User: What chemical problem does this site on the target, an N-acetyltransferase domain-containing protein from Gammaproteobacteria, pose for a minibinder?

Expert: Its helices and loops mix charged side chains with small and greasy ones, so a binder must cover nonpolar surface without stranding charges away from water. Every structure and binding effect discussed here is computed, not measured.

User: These are the sequences.

Target: MPLRKAKVDELDTIYAMGFDVWNGGLGFEQYLAGCRNSGKYRSGTWYVLAQGEQIVASLIVYCRMFGLEDDCFGIGSLATLPEQRNKGYGAELVNLVKAELFNNPQAKAIYLHCDIDHRYYEKLGFCRLQGSDCMCISADPLVYERPLPAYF

Starting binder: MRIRPTREQARAILAAAEELAAAGATDLELEGFRLVDRDGEPYVVFVLAYRDPETGDELLQTIPVEYPADEDSEF

This is the structural model for those sequences.
Amino acid sequence: MPLRKAKVDELDTIYAMGFDVWNGGLGFEQYLAGCRNSGKYRSGTWYVLAQGEQIVASLIVYCRMFGLEDDCFGIGSLATLPEQRNKGYGAELVNLVKAELFNNPQAKAIYLHCDIDHRYYEKLGFCRLQGSDCMCISADPLVYERPLPAYF
Amino acid sequence: MRIRPTREQARAILAAAEELAAAGATDLELEGFRLVDRDGEPYVVFVLAYRDPETGDELLQTIPVEYPADEDSEF
Repeated sequence: MPLRKAKVDELDTIYAMGFDVWNGGLGFEQYLAGCRNSGKYRSGTWYVLAQGEQIVASLIVYCRMFGLEDDCFGIGSLATLPEQRNKGYGAELVNLVKAELFNNPQAKAIYLHCDIDHRYYEKLGFCRLQGSDCMCISADPLVYERPLPAYF
Repeated sequence: MRIRPTREQARAILAAAEELAAAGATDLELEGFRLVDRDGEPYVVFVLAYRDPETGDELLQTIPVEYPADEDSEF
């Protein structure tokens, strides 16, 4: 499945994919309205995998914000369509985004916050920073010894 | 809603819009959002919506912002 950026008319669908995990006790319409007005969700670039017309996985990429150094990126809000989970689509999306971002030779690092079993992202090439839940992938080994970015 | 860009944001918006138009994009629309970072500091992000000339899809391009600094916070 080719990597692509989300279309404007797909954003509600993308937000809905996270409802069962991130609703915080809100009803669906209140949750969706919150996502539409979320500065965090509007400040990054959404990437998707689609099987035909069905979006099966999504994540957001941040750059030049949230304490990231120039040429560093953050990944957040990885979600898979609930009925399509455990088929490797999340991992496929992360690998395609890694390849897309590192296609720029100036790209230094990708960061994320991991609140699941860290082995999931370790198998994708990420390493834990300083024993924390912040994980990073970089071709520069010195990146793994730098202070953690404040946001991730 | 009316949101004032910084001088640097205005330059980045113009550059992005010119590049999109040169590539054949149409229906360019600018939208701004007031955000709050993890430290509670306000900042503004701009997004260009456009119609891709090849596919006809409506797409978004986020305009990068610098993280707030003492110099920028005085604007």

With the start as the template, what do the binder changes F33→M and L60→Q do?

Expert: The variant ranks lower. Neither it nor the template has a reliable placement on the target, so contacts cannot explain why.

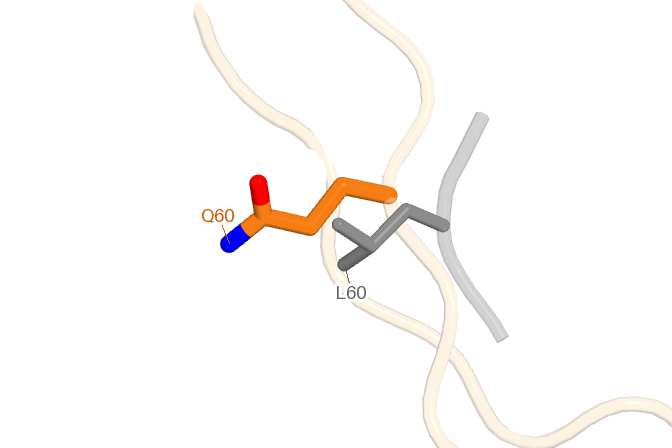
L60→Q, with the old binder overlaid on the new pose and no target residue near enough to draw; close-ups show old side chains gray, new ones orange and target residues blue. Each close-up shows one of several predicted models, with close polar atoms joined by dashes; some don't hold up in repeat predictions, and the text doesn't count them.

User: What about D57→S in the third strand, with V65→L in a loop?

Expert: Predicted binding is reduced. The pose stays uncertain, leaving no contacts to interpret.

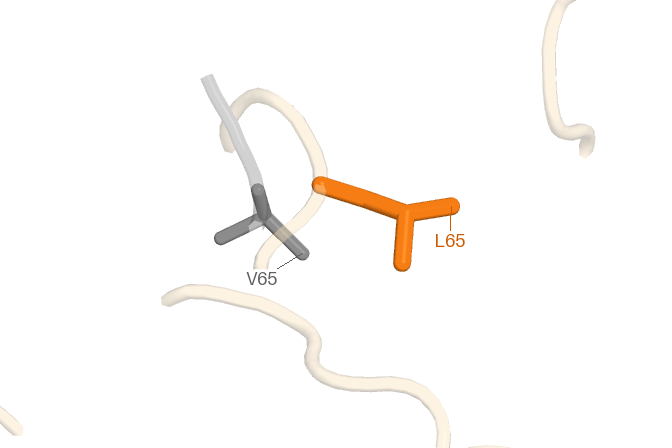
V65→L, with the old binder overlaid on the new pose and no target residue within drawing range.

User: And E58→M with E66→S?

Expert: Predicted binding is essentially unchanged. Removing these acids still yields no dependable pose.

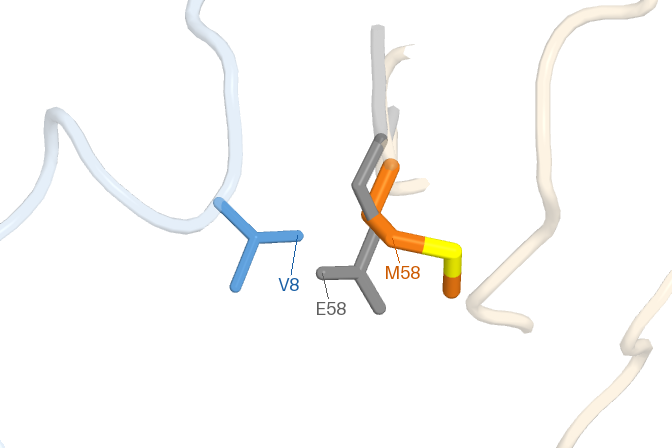
E58→M, with target V8.

User: Suppose the changes are E58→D, L59→F and E66→P.

Expert: The modelled interaction gets stronger, and this becomes the template. A credible pose appears: in the third strand, D58 lies against target V8 and hydrogen-bonds to it backbone to backbone, while F59 covers target A6 and K7. P66 just grazes target R64. The ring plausibly suits alanine's methyl and lysine's hydrocarbon stem, though no single change can take the credit.

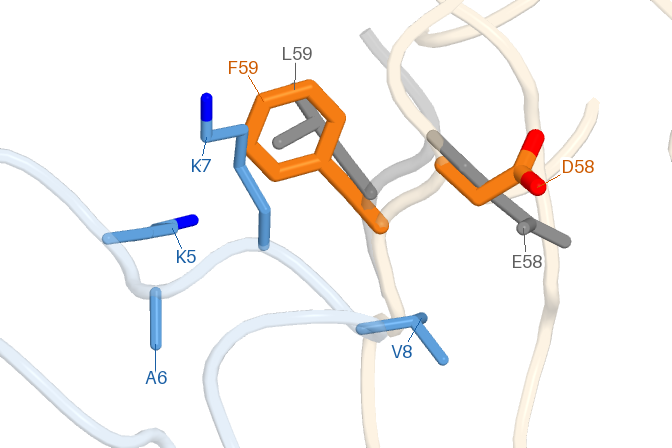
L59→F and E58→D, with target K5, A6, K7 and V8.

User: How do the loop changes D39→T, I63→M and P64→F fare?

Expert: They rank lower. Position 39 still brushes target A150, and 63 loses its faint touch on target R64. F64 keeps proline's contact with target M65 and adds R64, so the added contact may not repay the loss of proline's rigidity.

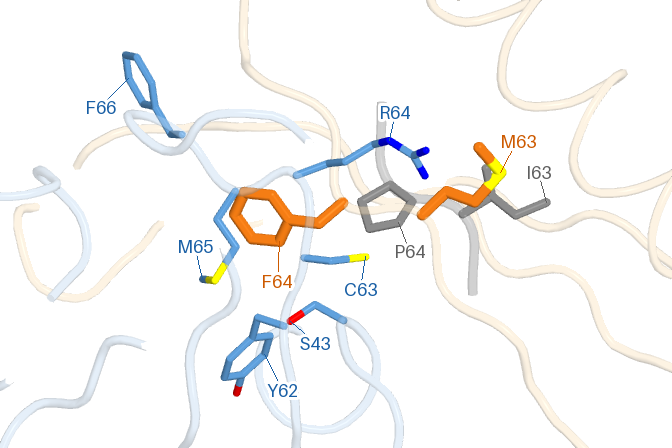
P64→F and I63→M, with target S43, Y62, C63, R64, M65 and F66.

User: What happens with F59→N and L60→T?

Expert: Predicted binding is sharply reduced. F59 covers target A6 and K7, and L60 meets target V8, but with smaller, polar replacements the pose becomes unreliable. This stretch probably needs nonpolar bulk.

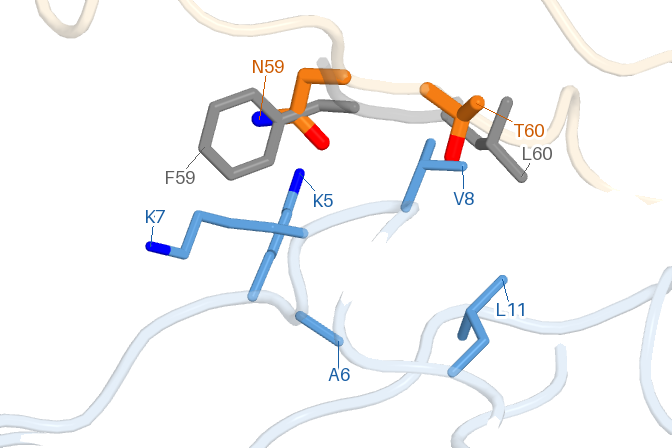
F59→N and L60→T, overlaid on the earlier pose, with target K5, A6, K7, V8 and L11.

User: And D58→L with F59→V?

Expert: The variant ranks far lower. No trustworthy pose remains to support the backbone bond to target V8 or the cover over A6 and K7. Valine may be too short to replace the ring, although the change at 58 could also be responsible.

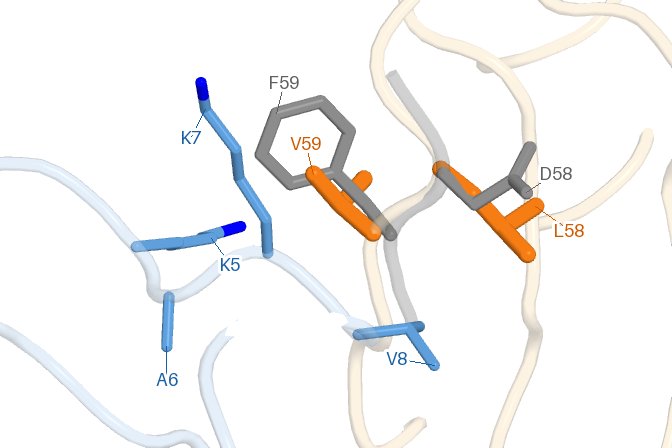
F59→V and D58→L, with target K5, A6, K7 and V8.

User: What follows from L35→F, T62→V and P66→R?

Expert: Predicted binding is improved, and these changes join the template. In the first strand, L35 meets target G39 and F66, whereas F35 lies over S38, G39 and R42. V62 extends threonine's contact with target S43 to G44. R66 trades a marginal touch on target R64 for a salt bridge with target D70.

The pose shifts, costing binder E31 its bridge to target R42, binder F33 its contact with target G39, and binder D37 its contact with target F66. The new charge pair and nonpolar cover may outweigh those losses.

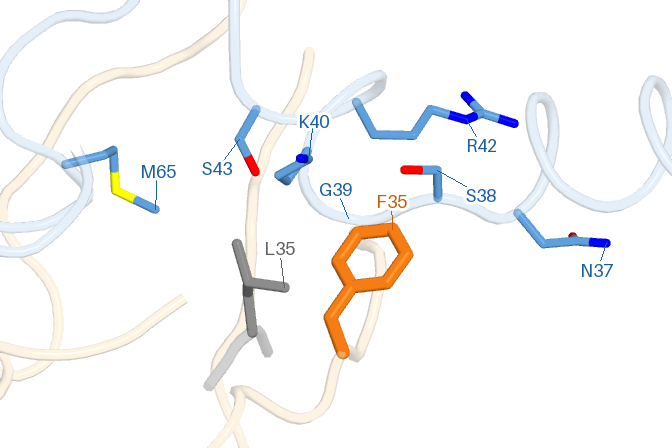
L35→F, with target N37, S38, G39, K40, R42, S43 and M65.

User: What about D57→K, P64→Y and E74→Y?

Expert: The modelled interaction gets much weaker, and the pose is no longer dependable. In the template, D57 forms a salt bridge with target K7, P64 rests against target C63, and E74 has no lasting contact. Putting lysine opposite lysine is a likely cause, though it is not isolated.

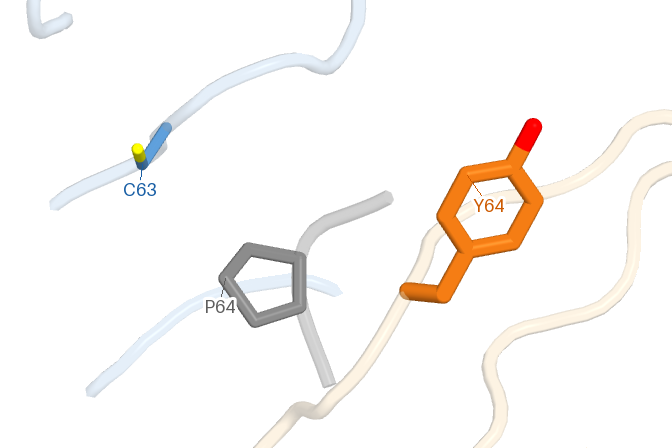
P64→Y, overlaid on the earlier pose, with target C63.

User: And E8→A in the first helix, with E71→D in a loop?

Expert: The variant ranks higher and becomes the template. The changed residues' contacts don't explain it: position 8 loses a slight touch on target R64, and 71 has no persistent contact either way. Elsewhere, binder E31 regains its bridge to target R42, binder F33 returns to target G39, and binder F35 leaves target S38 and R42 and gains K40. The benefit may be indirect.

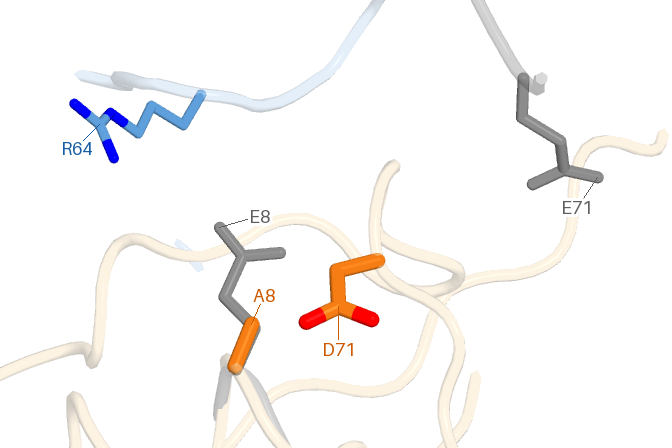
E8→A and E71→D, with target R64.

User: How do F35→Y, Y43→V and P64→Y compare?

Expert: They rank far lower. The template's F35 spans target G39, K40, S43, M65 and F66; tyrosine hydrogen-bonds to S43 but loses M65 and F66. In the second strand, V43 also gives up its predecessor's hold on those two residues. Y64 exchanges target C63 for a glancing contact with R64. Uncovering the greasy M65 and F66 patch probably costs more than the hydrogen bond returns.

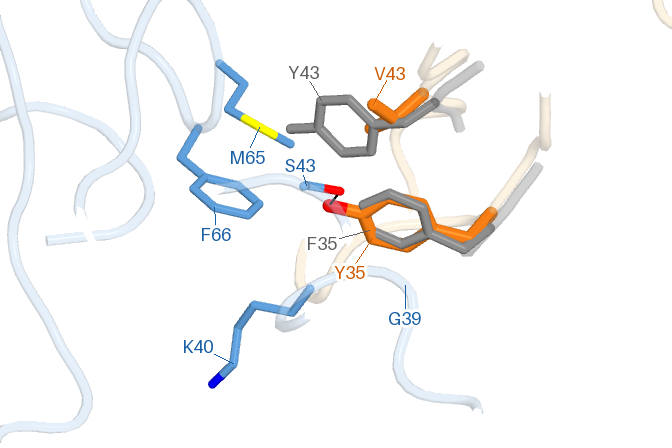
F35→Y and Y43→V, with target G39, K40, S43, M65 and F66.

User: What do F35→V and V45→Q give?

Expert: Predicted binding is greatly reduced. Of the ring's partners, V35 keeps only target G39, while Q45 meets target S43 as valine does. Binder D37 gains target F66, and binder R38 leaves the like-charged target K40, but neither appears to make up for the missing ring.

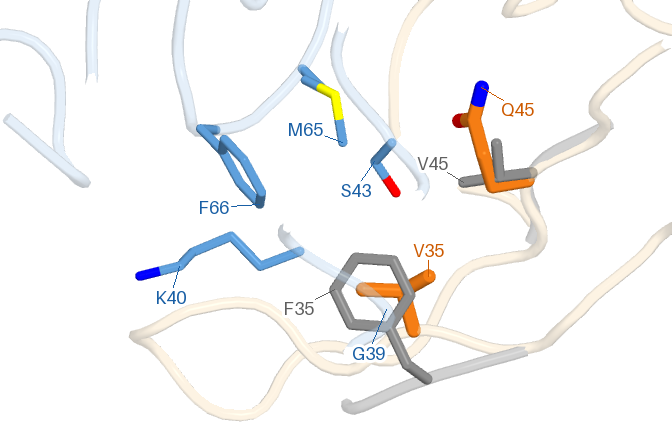
F35→V and V45→Q, with target G39, K40, S43, M65 and F66.

User: And R38→L, Y43→N and F59→V?

Expert: The modelled interaction gets far weaker, with no reliable placement. Leucine removes a positive charge near target K40, but the other changes remove the rings covering target M65 and F66, and A6 and K7. Those losses could mask any relief from repulsion.

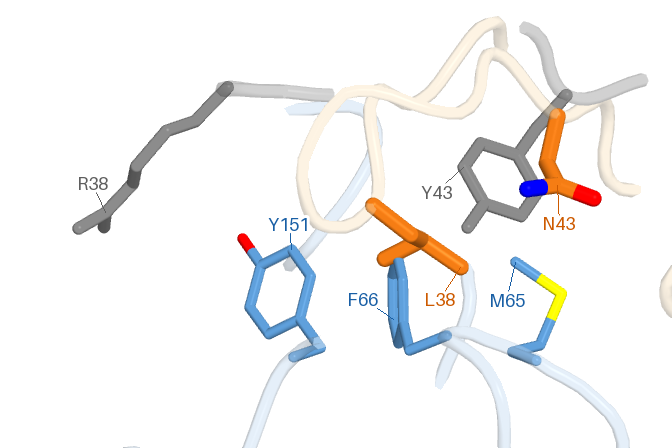
R38→L and Y43→N, overlaid on the earlier pose, with target M65, F66 and Y151.

User: What about F33→N with V47→L?

Expert: This pair is predicted to weaken binding. F33 lies across target G39 and R42, whereas asparagine only skims R42, as position 47 does before and after. Binder D37 gains a hydrogen bond to target Y151, but binder F35 slides from target K40, S43 and M65 toward S38 and R42. F33 may help seat its neighboring ring.

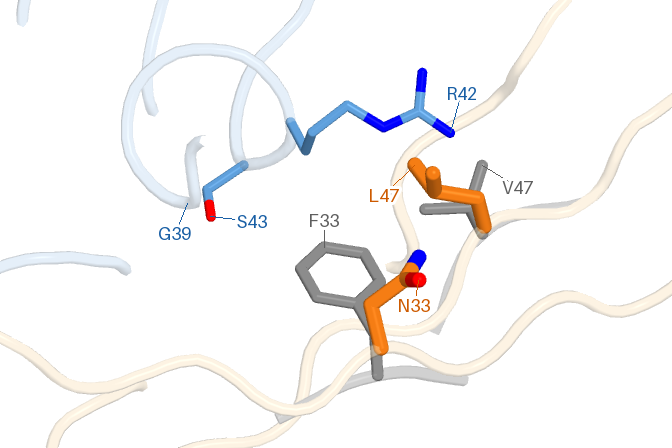
F33→N and V47→L, with target G39, R42 and S43.

User: Suppose the changes are V47→D, D57→Q and F59→K.

Expert: The variant ranks much lower and has no credible pose. V47 only skims target R42, but D57 and F59 both engage target K7. Removing the acid and replacing the ring with a positive charge plausibly makes this strand a poor match for that lysine.

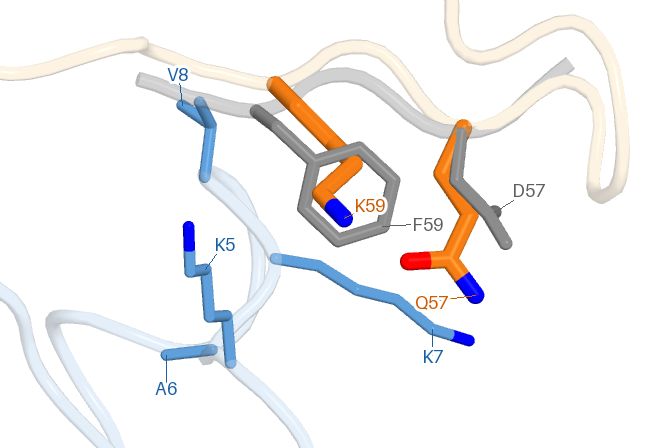
F59→K and D57→Q, overlaid on the earlier pose, with target K5, A6, K7 and V8.

User: And R38→F, Y43→M and L60→D?

Expert: Predicted binding falls steeply, and the placement becomes uncertain. The charge near target K40 goes, but so does the tyrosine on target M65 and F66, and an acid replaces the leucine beside target V8. Burying that acid would be costly, though the causes cannot be separated.

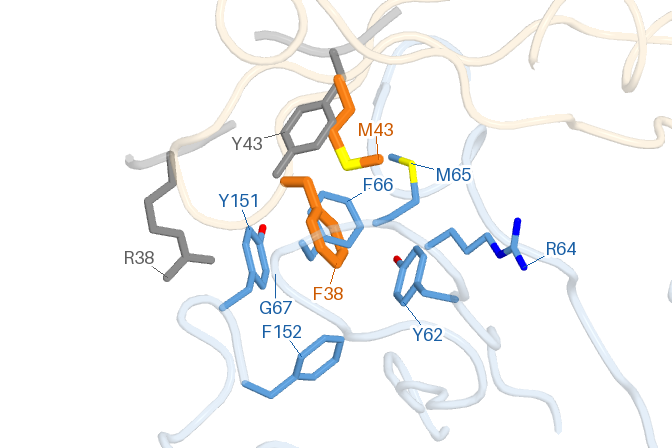
R38→F and Y43→M, overlaid on the earlier pose, with target Y62, R64, M65, F66, G67, Y151 and F152.

User: What do F33→Y and F59→W do?

Expert: They rank lower. Both keep their old partners, with Y33 adding a hydrogen bond to target R42 and W59 reaching target K5. However, the pose shifts: binder R38 and L60 gain target A150 and R42 respectively, while binder F35 and Y43 both lose target F66. The larger rings may pull the binder off that patch.

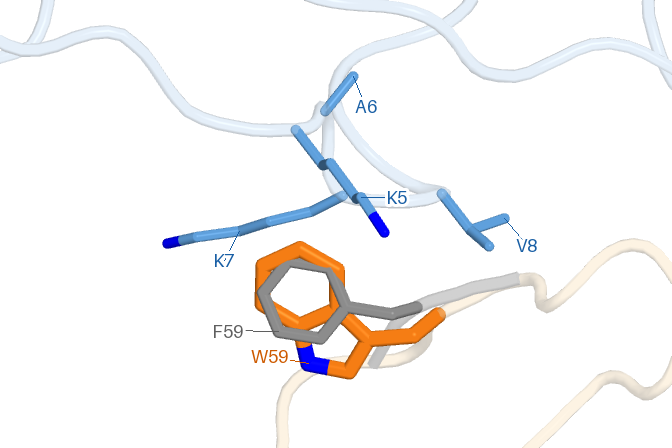
F59→W, with target K5, A6, K7 and V8.

User: How about E31→N, F35→L and R66→E?

Expert: The modelled interaction gets much weaker. N31 loses the salt bridge to target R42, and L35 retains only target G39. E66 loses both the bridge to target D70 and a hydrogen bond to target L68's backbone. Binder Y43 gains a hydrogen bond to target S43, but that seems a poor exchange for the charge pairs and the ring.

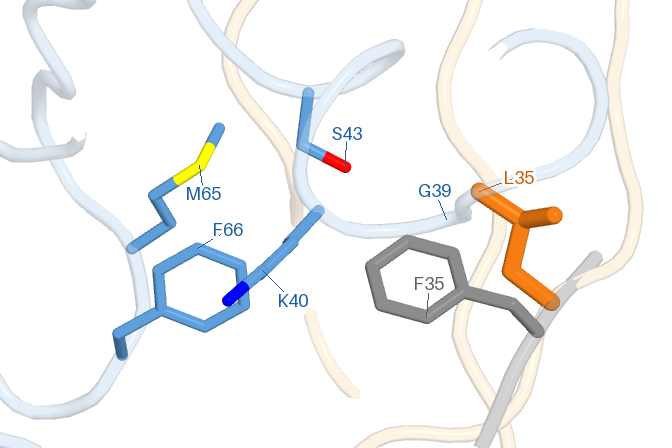
F35→L, with target G39, K40, S43, M65 and F66.

User: And F35→Q with V62→I?

Expert: Predicted binding is heavily reduced. I62 keeps valine's contacts with target S43 and G44, but Q35 holds only target G39, which binder F33 loses. Binder P64 and V65 gain target R64 and M65 respectively, yet a flexible amide apparently cannot replace a flat, nonpolar ring.

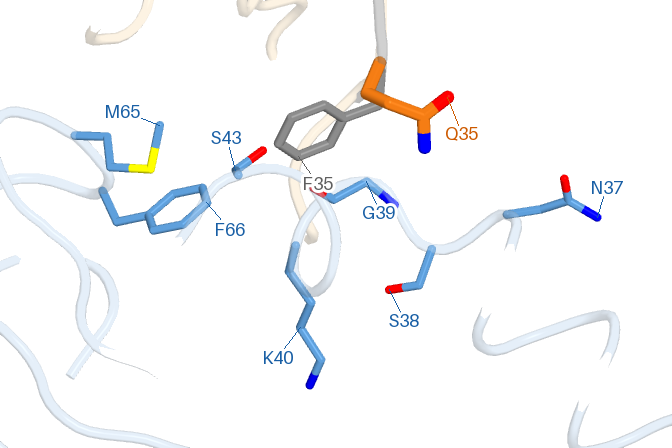
F35→Q, with target N37, S38, G39, K40, S43, M65 and F66.

User: Which design comes out best, and what does this target want?

Expert: The best is the template carrying E8→A, L35→F, E58→D, L59→F, T62→V, E66→R and E71→D. It ranks far above the start and has a confidently predicted interface.

Its sequence: MRIRPTRAQARAILAAAEELAAAGATDLELEGFRFVDRDGEPYVVFVLAYRDPETGDDFLQVIPVRYPADDDSEF

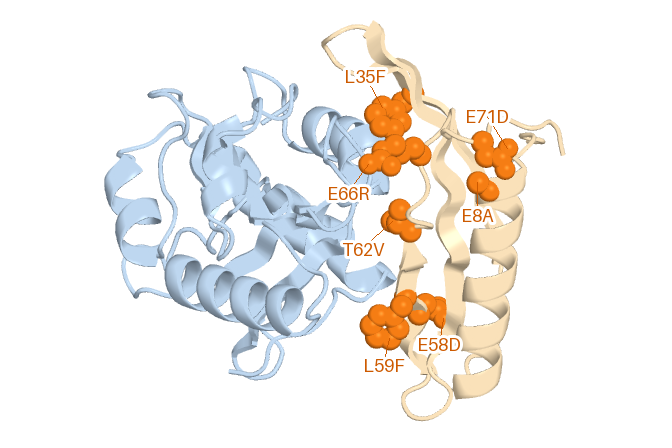
The whole final complex, with the target pale blue, the binder pale orange and side chains that differ from the start as orange spheres.

The predictions favor aromatic cover on the binder's strands: F35 across target G39, K40, S43, M65 and F66, supported by F33 on target G39 and R42 and Y43 on target M65 and F66. They also favor F59 over target A6 and K7, nonpolar L60 and the backbone of D58 against target V8, and compact V62 against target S43 and G44. Complementary charges complete the interface, with binder E31, D57 and R66 facing target R42, K7 and D70 respectively.

Changes always come in groups here, so each preference is an inference. The predictions argue against shrinking these rings or making them polar, reversing the paired charges, replacing binder P64 with an aromatic, and adding bulk or hydrogen bonds at the expense of covering target M65 and F66.